Researcher: The surface this nanobody covers on a bacterial DUF5619 domain-containing protein takes in a loop, the helix that follows it and neighbouring strands. Numbering runs sequentially along each chain, with no antibody scheme.

The target sequence is: MEVVRLRPRPAPRDQAEAQALAEAEARRRLGGEAMLLSWYDRDRDLEAPAGVSECHEAGAVPGWLDYGLHRGARLLVDVDDGRFQFLFRGG

The starting nanobody is: EVQLVESGGGLVQPGGSLTLSCAASGFTSNVLYMAWYRQAPGKKRELVAYIIGDTITGYMKSVKGRFTISRDNAKNSVYLQMNSLRAEDTAVYYCAAWDDKTLKDYWGQGTLVTVSS

Here is the predicted structure of the unmutated complex.
Amino acid sequence: MEVVRLRPRPAPRDQAEAQALAEAEARRRLGGEAMLLSWYDRDRDLEAPAGVSECHEAGAVPGWLDYGLHRGARLLVDVDDGRFQFLFRGG
Amino acid sequence: EVQLVESGGGLVQPGGSLTLSCAASGFTSNVLYMAWYRQAPGKKRELVAYIIGDTITGYMKSVKGRFTISRDNAKNSVYLQMNSLRAEDTAVYYCAAWDDKTLKDYWGQGTLVTVSS
């Protein structure tokens, strides 16, 4: 799986801004059919799909990461030094 | 055979520092995810810090700013630098790895960290 760090200036104000940046990067690397699978917002301790970490706490990985990896994630985009993380697959 | 071996635990005073090391061997491919967990007596095991690839790190809220995870991919080794230690950091610390090719996680046997005056 490919891992990419974005350090945008100015920093994204919220998850929605970070997601737009991550989606643009995913389109560049995976093509226009790139699909967002999961994400994590560190500052709010919030993940999507909701509740995956609570249902998956027995394993070694956070639930948002495990969810995407089991669904064919090929790209992880980190935005702003771990504040936001996004998993994508290609189309 | 896959093995994770932790070292560096011990007794330290509040405010002190320790570095934990985890040596990984026997993996058939590069390990995507490595992490440190800890478990205090009578409590659930909790994620302390993780590293994905070379550079993506995450920390639990209570250790952010005090602990730093790093790795040496050439050796499949991961480290946890623990600074400004507090009594509540007392636990057995476990190294963990997740192999994205086999979809399996692996655990070390743990190393004890005791923070006490």

Modeller: Every structure and effect here is a prediction, and none rests on a binding measurement. Each round compares a variant with the current lead, the best design so far.

Researcher: The first mutation is T55E in CDR2, where the binder's threonine rests against target Arg5. What happens?

Modeller: Predicted binding stays about the same, so Thr55 remains. Glutamate forms a salt bridge with Arg5, but the cost of taking both charges partly out of water may cancel the benefit.

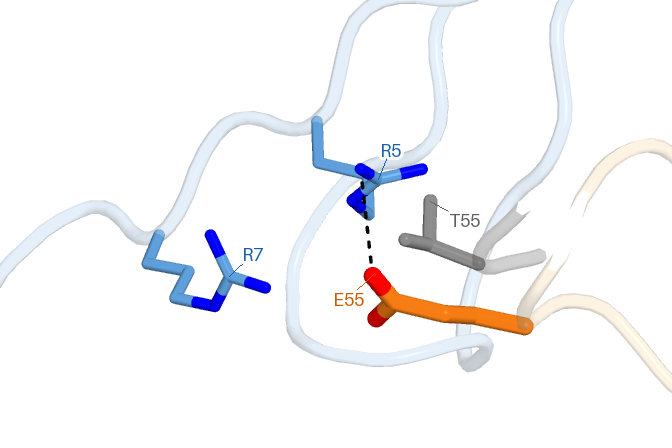
T55E beside target Arg5 and Arg7, with the old side chain gray, the new one orange and target residues blue. Each close-up shows one of several predicted models, with close polar atoms joined by dashes; the description keeps to bonds found in a majority of the models.

Researcher: In CDR3, Leu103 only grazes target His70. What about L103Y?

Modeller: It makes no real difference to predicted binding. Tyrosine brushes target Leu69 instead, apparently trading one marginal contact for another.

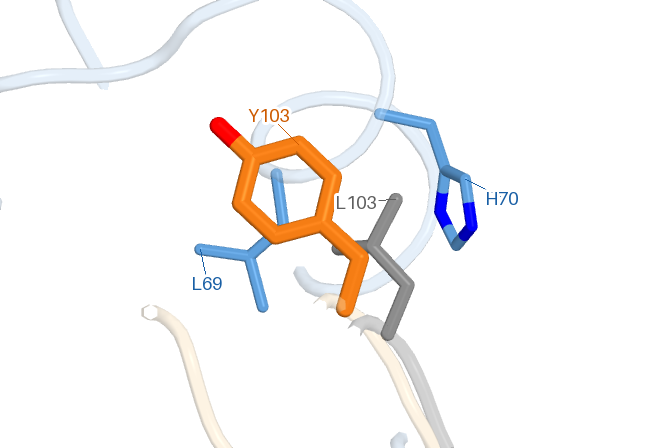
L103Y with target Leu69 and His70.

Researcher: Tyr33 in CDR1 hydrogen-bonds to the target's Ala60 backbone and lies against Ala60, Val61, Pro62 and Leu65. How does Y33M fare?

Modeller: Binding is predicted to hold level. Methionine loses the hydrogen bond and only skims Pro62 and Leu65, so the contacts don't explain why it is tolerated.

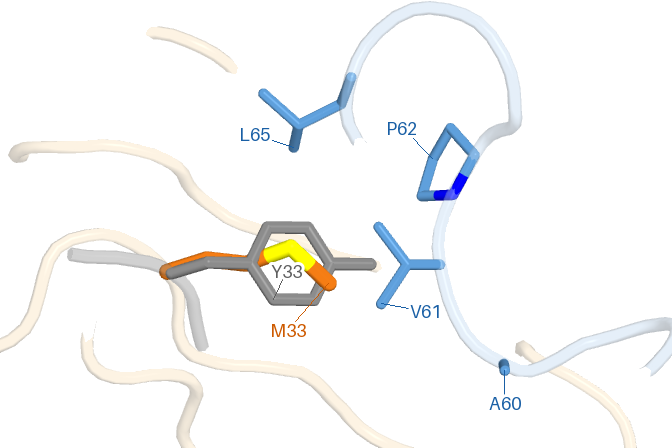
Y33M with target Ala60, Val61, Pro62 and Leu65.

Researcher: And Y50L, replacing a CDR2 tyrosine that sits on target Pro62?

Modeller: That is predicted to diminish binding. The variant has no reliable placement on the target. Aromatic rings often stack well on proline, which leucine may not reproduce.

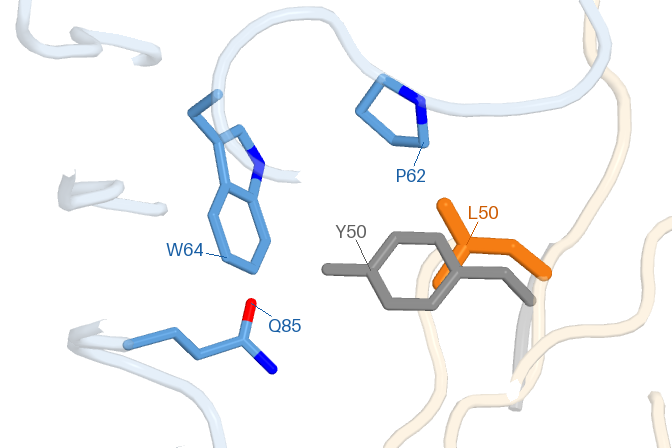
Y50L with target Pro62, Trp64 and Gln85.

Researcher: What does T55V do to the threonine lying against target Arg5?

Modeller: Modelled binding is essentially unchanged. Valine has a similar branched shape and keeps the contact, suggesting that the threonine hydroxyl is dispensable.

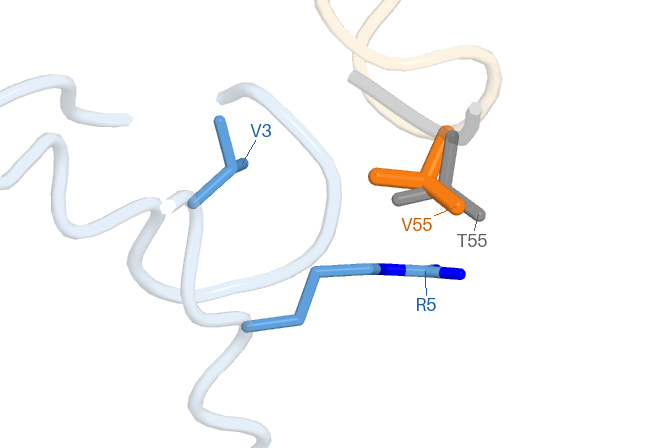
T55V with target Val3 and Arg5.

Researcher: Its CDR2 neighbour Ile56 touches Val3, Leu76 and Asp78 on the target's strands. What comes of I56F?

Modeller: The mutation is predicted to diminish binding. The complex is too uncertain to read contacts from, though a rigid, wholly nonpolar ring may suit this partly charged patch poorly.

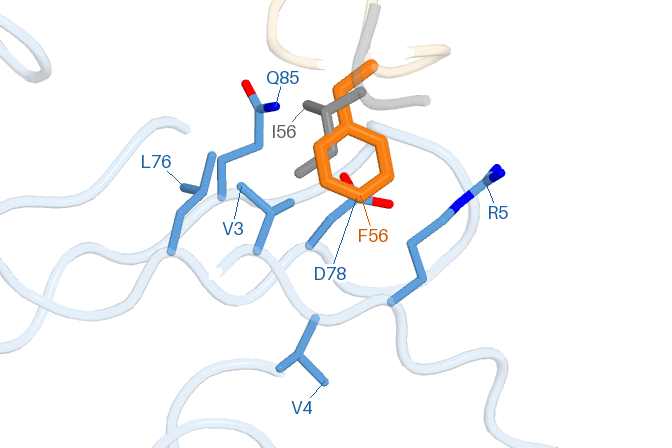
I56F with target Val3, Arg5, Leu76, Asp78 and Gln85.

Researcher: D100S changes a CDR3 aspartate that hardly reaches target Met1. Does it matter?

Modeller: Yes, serine is predicted to diminish binding. No dependable arrangement emerges, and such a faint original contact doesn't account for the loss.

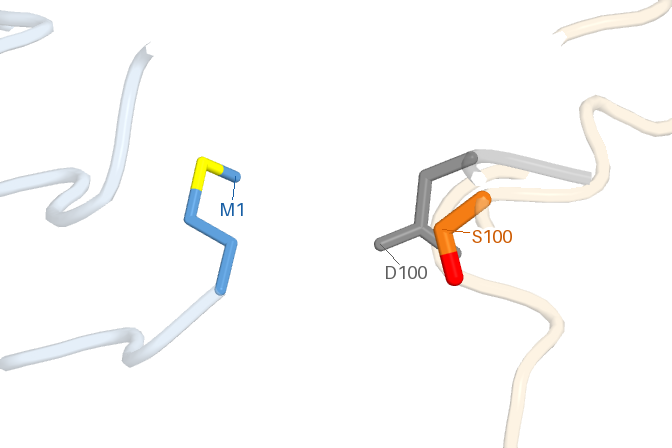
D100S with target Met1.

Researcher: What about Y50F+T55E, where the binder's tyrosine meets target Pro62 and its threonine meets target Arg5?

Modeller: Together they are predicted to diminish binding, and the new contacts cannot be assigned with confidence. Since T55E alone is neutral, the missing Tyr50 hydroxyl is the likelier cause, though the mutations could interact.

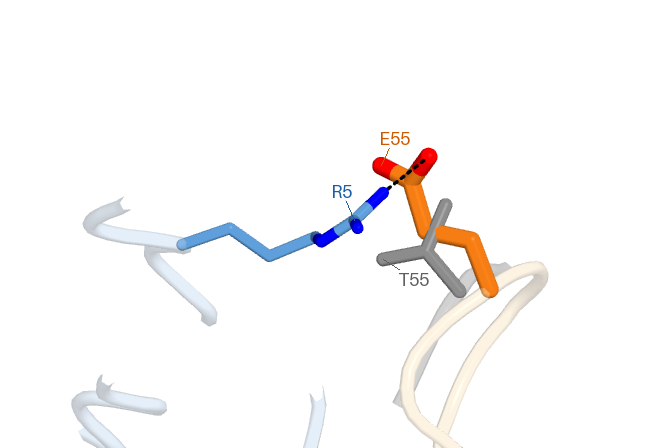
T55E, from Y50F+T55E, with target Arg5.

Researcher: Y33K replaces the ring covering target Ala60, Val61, Pro62 and Leu65. How does lysine do?

Modeller: It is predicted to diminish binding, leaving the nanobody's position uncertain. Methionine is tolerated here, so the trouble is probably a charge against a nonpolar patch, more than the absent ring.

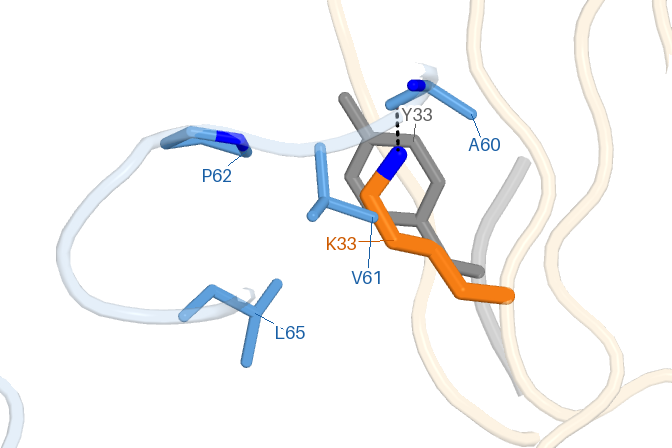
Y33K with target Ala60, Val61, Pro62 and Leu65.

Researcher: Trp98 in CDR3 leans on target Val61 and Leu69. What follows from W98F?

Modeller: W98F is predicted to boost binding, and this variant becomes the current lead. Phenylalanine keeps both contacts and adds target His70, while binder Leu103 settles against Leu69. The smaller ring may let CDR3 fit closer to the helix.

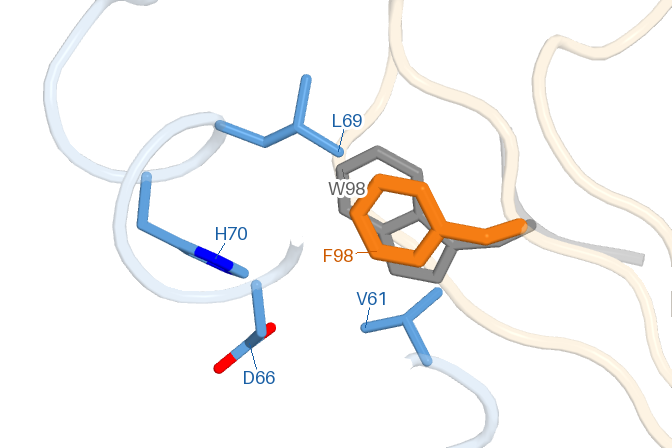
W98F with target Val61, Asp66, Leu69 and His70.

Researcher: On that background, L32A shortens a CDR1 leucine touching target Met1 and Leu69. The result?

Modeller: The shortening is predicted to diminish binding. Alanine makes no lasting contact. Binder Tyr37 gains a hydrogen bond to the target's Val61 backbone and binder Tyr50 meets target Pro62, but these apparently cannot replace leucine's hydrophobic packing.

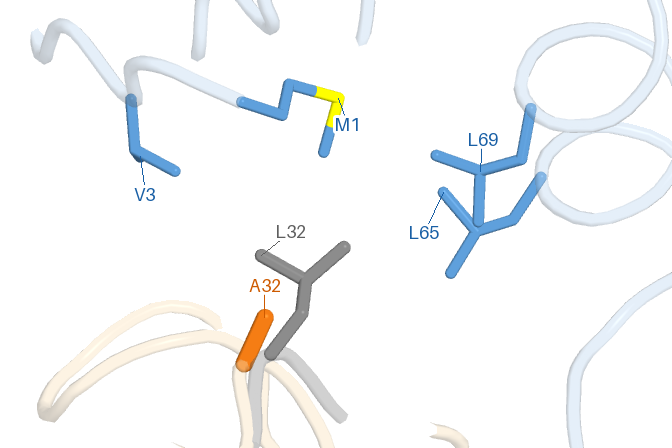
L32A with target Met1, Val3, Leu65 and Leu69.

Researcher: In the current lead, Ile56 rests only on target Asp78. What does I56R do?

Modeller: Arginine is predicted to diminish binding sharply, and no trustworthy complex results. Despite the nearby aspartate, its long, charged side chain may be hard to accommodate near the target's Val3, Leu76 and Arg5.

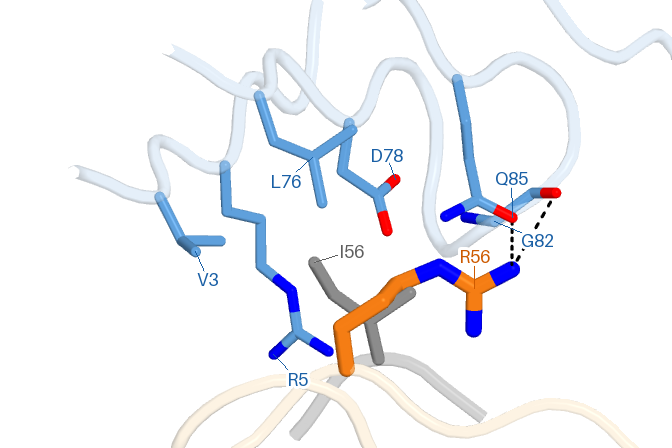
I56R with target Val3, Arg5, Leu76, Asp78 and Gln85.

Researcher: Binder Tyr50 now just brushes target Tyr40. How does Y50L fare in this setting?

Modeller: Again it is predicted to diminish binding. Leucine does reach target Pro62, so that contact alone seems insufficient. As with Y50F+T55E, the tyrosine hydroxyl may be missed.

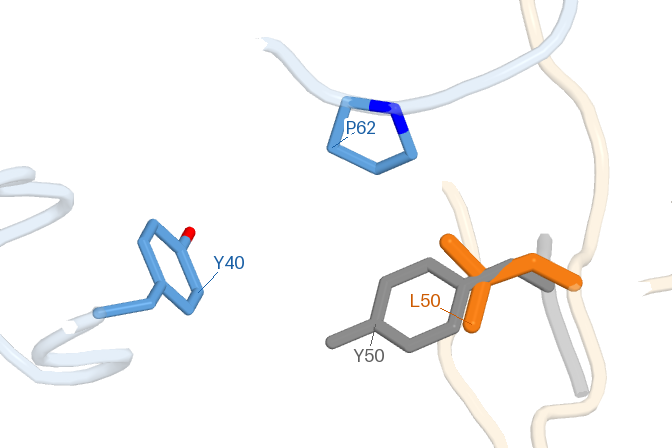
Y50L with target Tyr40 and Pro62.

Researcher: And I56F on the current lead, replacing the isoleucine against target Asp78?

Modeller: Here too, phenylalanine is predicted to diminish binding. It touches target Asp78, Gly82 and Gln85, while binder Thr55 loses contact with target Arg5. The ring may cover polar groups without offering them a hydrogen bond.

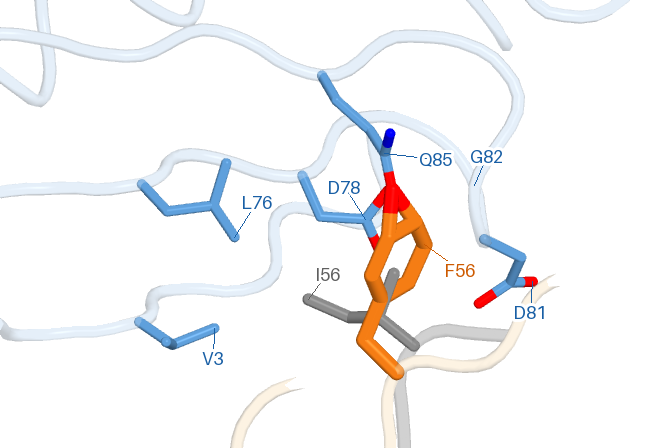
I56F with target Val3, Leu76, Asp78, Gly82 and Gln85.

Researcher: What about I56Y, replacing that same isoleucine beside target Asp78?

Modeller: Tyrosine is predicted to boost binding, and joins Phe98 in the current lead. It lies against target Val3, Leu76 and Asp78 and hydrogen-bonds to Asp78 and Gln85. The contrast with phenylalanine suggests that the hydroxyl satisfies the patch's polar side while the ring covers its nonpolar side.

Nearby, binder Leu47 meets target Pro62, binder Tyr50 hydrogen-bonds to Gln85, and binder Thr55 trades packing for a backbone hydrogen bond with target Arg5. Binder Ile52 leaves target Trp64, and binder Asp100 loses a hydrogen bond to the target's Met1 backbone.

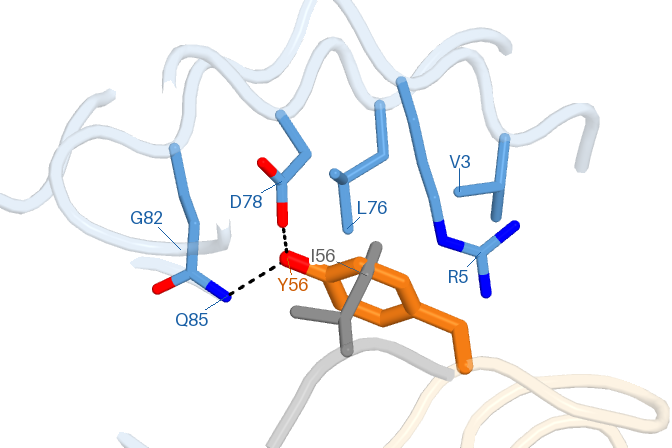
I56Y with target Val3, Arg5, Leu76, Asp78 and Gln85.

Researcher: Y56N puts an amide in place of that tyrosine, with its packing and its hydrogen bonds to target Asp78 and Gln85. What happens?

Modeller: The swap is predicted to diminish binding. Asparagine still touches Asp78 and bonds to Gln85, but loses the Asp78 hydrogen bond and the packing against target Val3 and Leu76. Several other contacts shift too. Polarity without the ring's reach seems insufficient.

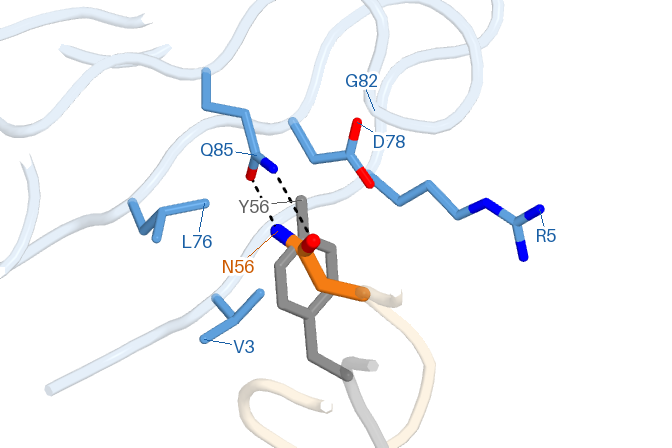
Y56N with target Val3, Arg5, Leu76, Asp78 and Gln85.

Researcher: Asp105 in CDR3 touches target Ala60 and hydrogen-bonds to its backbone. What is the effect of D105I?

Modeller: It is predicted to diminish binding greatly. Isoleucine still touches Ala60 but cannot make the bond. Binder Tyr33 also loses its own bond to Ala60 and its packing on target Ala60 and Pro62. The aspartate probably helps hold this target loop in place.

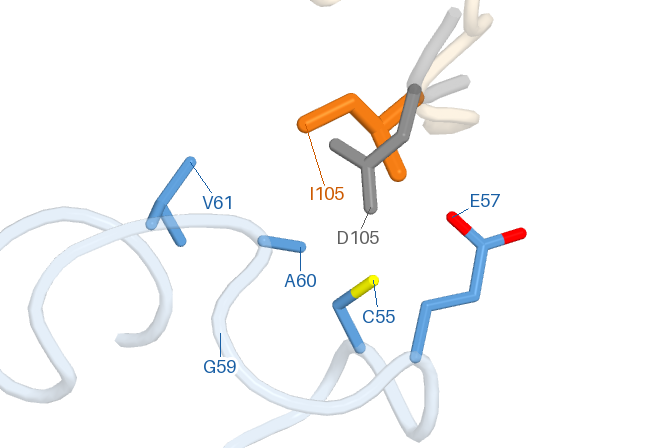
D105I with target Glu57, Gly59, Ala60 and Val61.

Researcher: I52L+F98Y changes a CDR2 isoleucine on target Leu65 and the phenylalanine on target Val61, Leu69 and His70. How does the pair do?

Modeller: This combination is predicted to diminish binding by a wide margin. Tyr98 keeps the same partners, while Leu52 moves to target Met1 and binder Leu32 loses its contact there. Disturbed packing or a poorly accommodated hydroxyl could be responsible, but neither mutation is isolated.

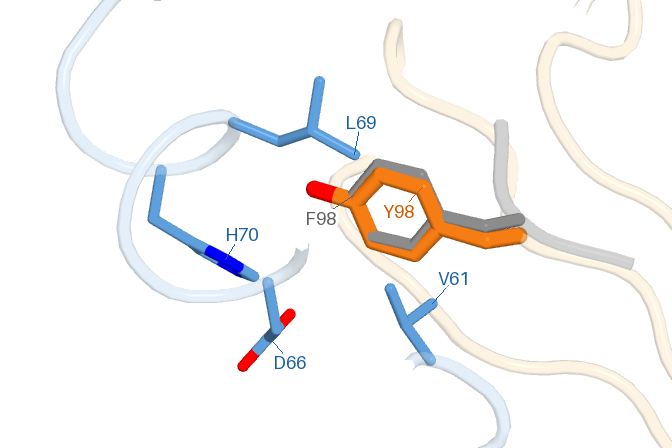
F98Y, from I52L+F98Y, with target Val61, Asp66, Leu69 and His70.

Researcher: Y33W+L103F changes the tyrosine on target Ala60, Val61, Pro62 and Leu65, and the leucine now against target His70. How does this pair do?

Modeller: The two together are predicted to boost binding, and both enter the current lead. Trp33 keeps those partners and the Ala60 backbone hydrogen bond, and Phe103 stays on His70. Binder Tyr37 loses its bond to target Gly59, and binder Ile52 leaves Leu65. Larger aromatic surfaces may cover the same patches more fully, though neither mutation can take the credit alone.

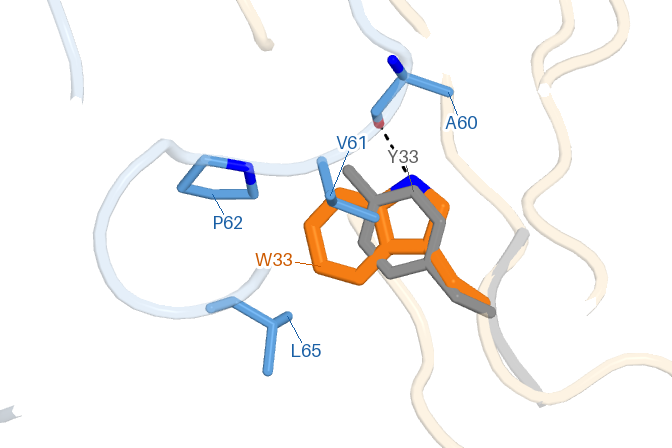
Y33W, from Y33W+L103F, with target Ala60, Val61, Pro62 and Leu65.

Researcher: Which design ranks highest overall?

Modeller: The one carrying Y33W+I56Y+W98F+L103F. Its predicted binding is far better than that of the starting nanobody, and its interface is modelled with confidence.

Its sequence is: EVQLVESGGGLVQPGGSLTLSCAASGFTSNVLWMAWYRQAPGKKRELVAYIIGDTYTGYMKSVKGRFTISRDNAKNSVYLQMNSLRAEDTAVYYCAAFDDKTFKDYWGQGTLVTVSS

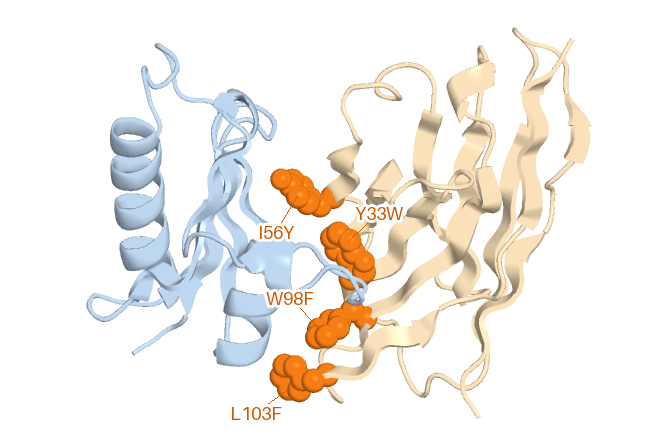
The whole final complex, with the target pale blue, the binder pale orange and side chains that differ from the start as orange spheres.

Researcher: So what does this target want from a binder?

Modeller: At the target's loop, the predictions favor hydrogen bonds to the Ala60 backbone, supplied by binder Asp105, Trp33 and framework Tyr37. Binder position 33 suits a large, uncharged side chain spanning target Val61, Pro62 and Leu65.

Along the helix, they favor hydrophobic cover for target Leu69 and His70, from binder Leu32, Phe98 and Phe103, with the benefit of Phe103 seen only alongside Trp33. On the strands, they favor tyrosine at binder position 56, offering a ring to target Val3 and Leu76 and a hydroxyl to target Asp78 and Gln85.

Within the binder, position 55 tolerates glutamate or valine, while Tyr50 and Asp100 are best kept. The predictions argue against positive charge at 33 or 56, phenylalanine or asparagine at 56, alanine at 32, the I52L+F98Y pair, and a nonpolar replacement for Asp105.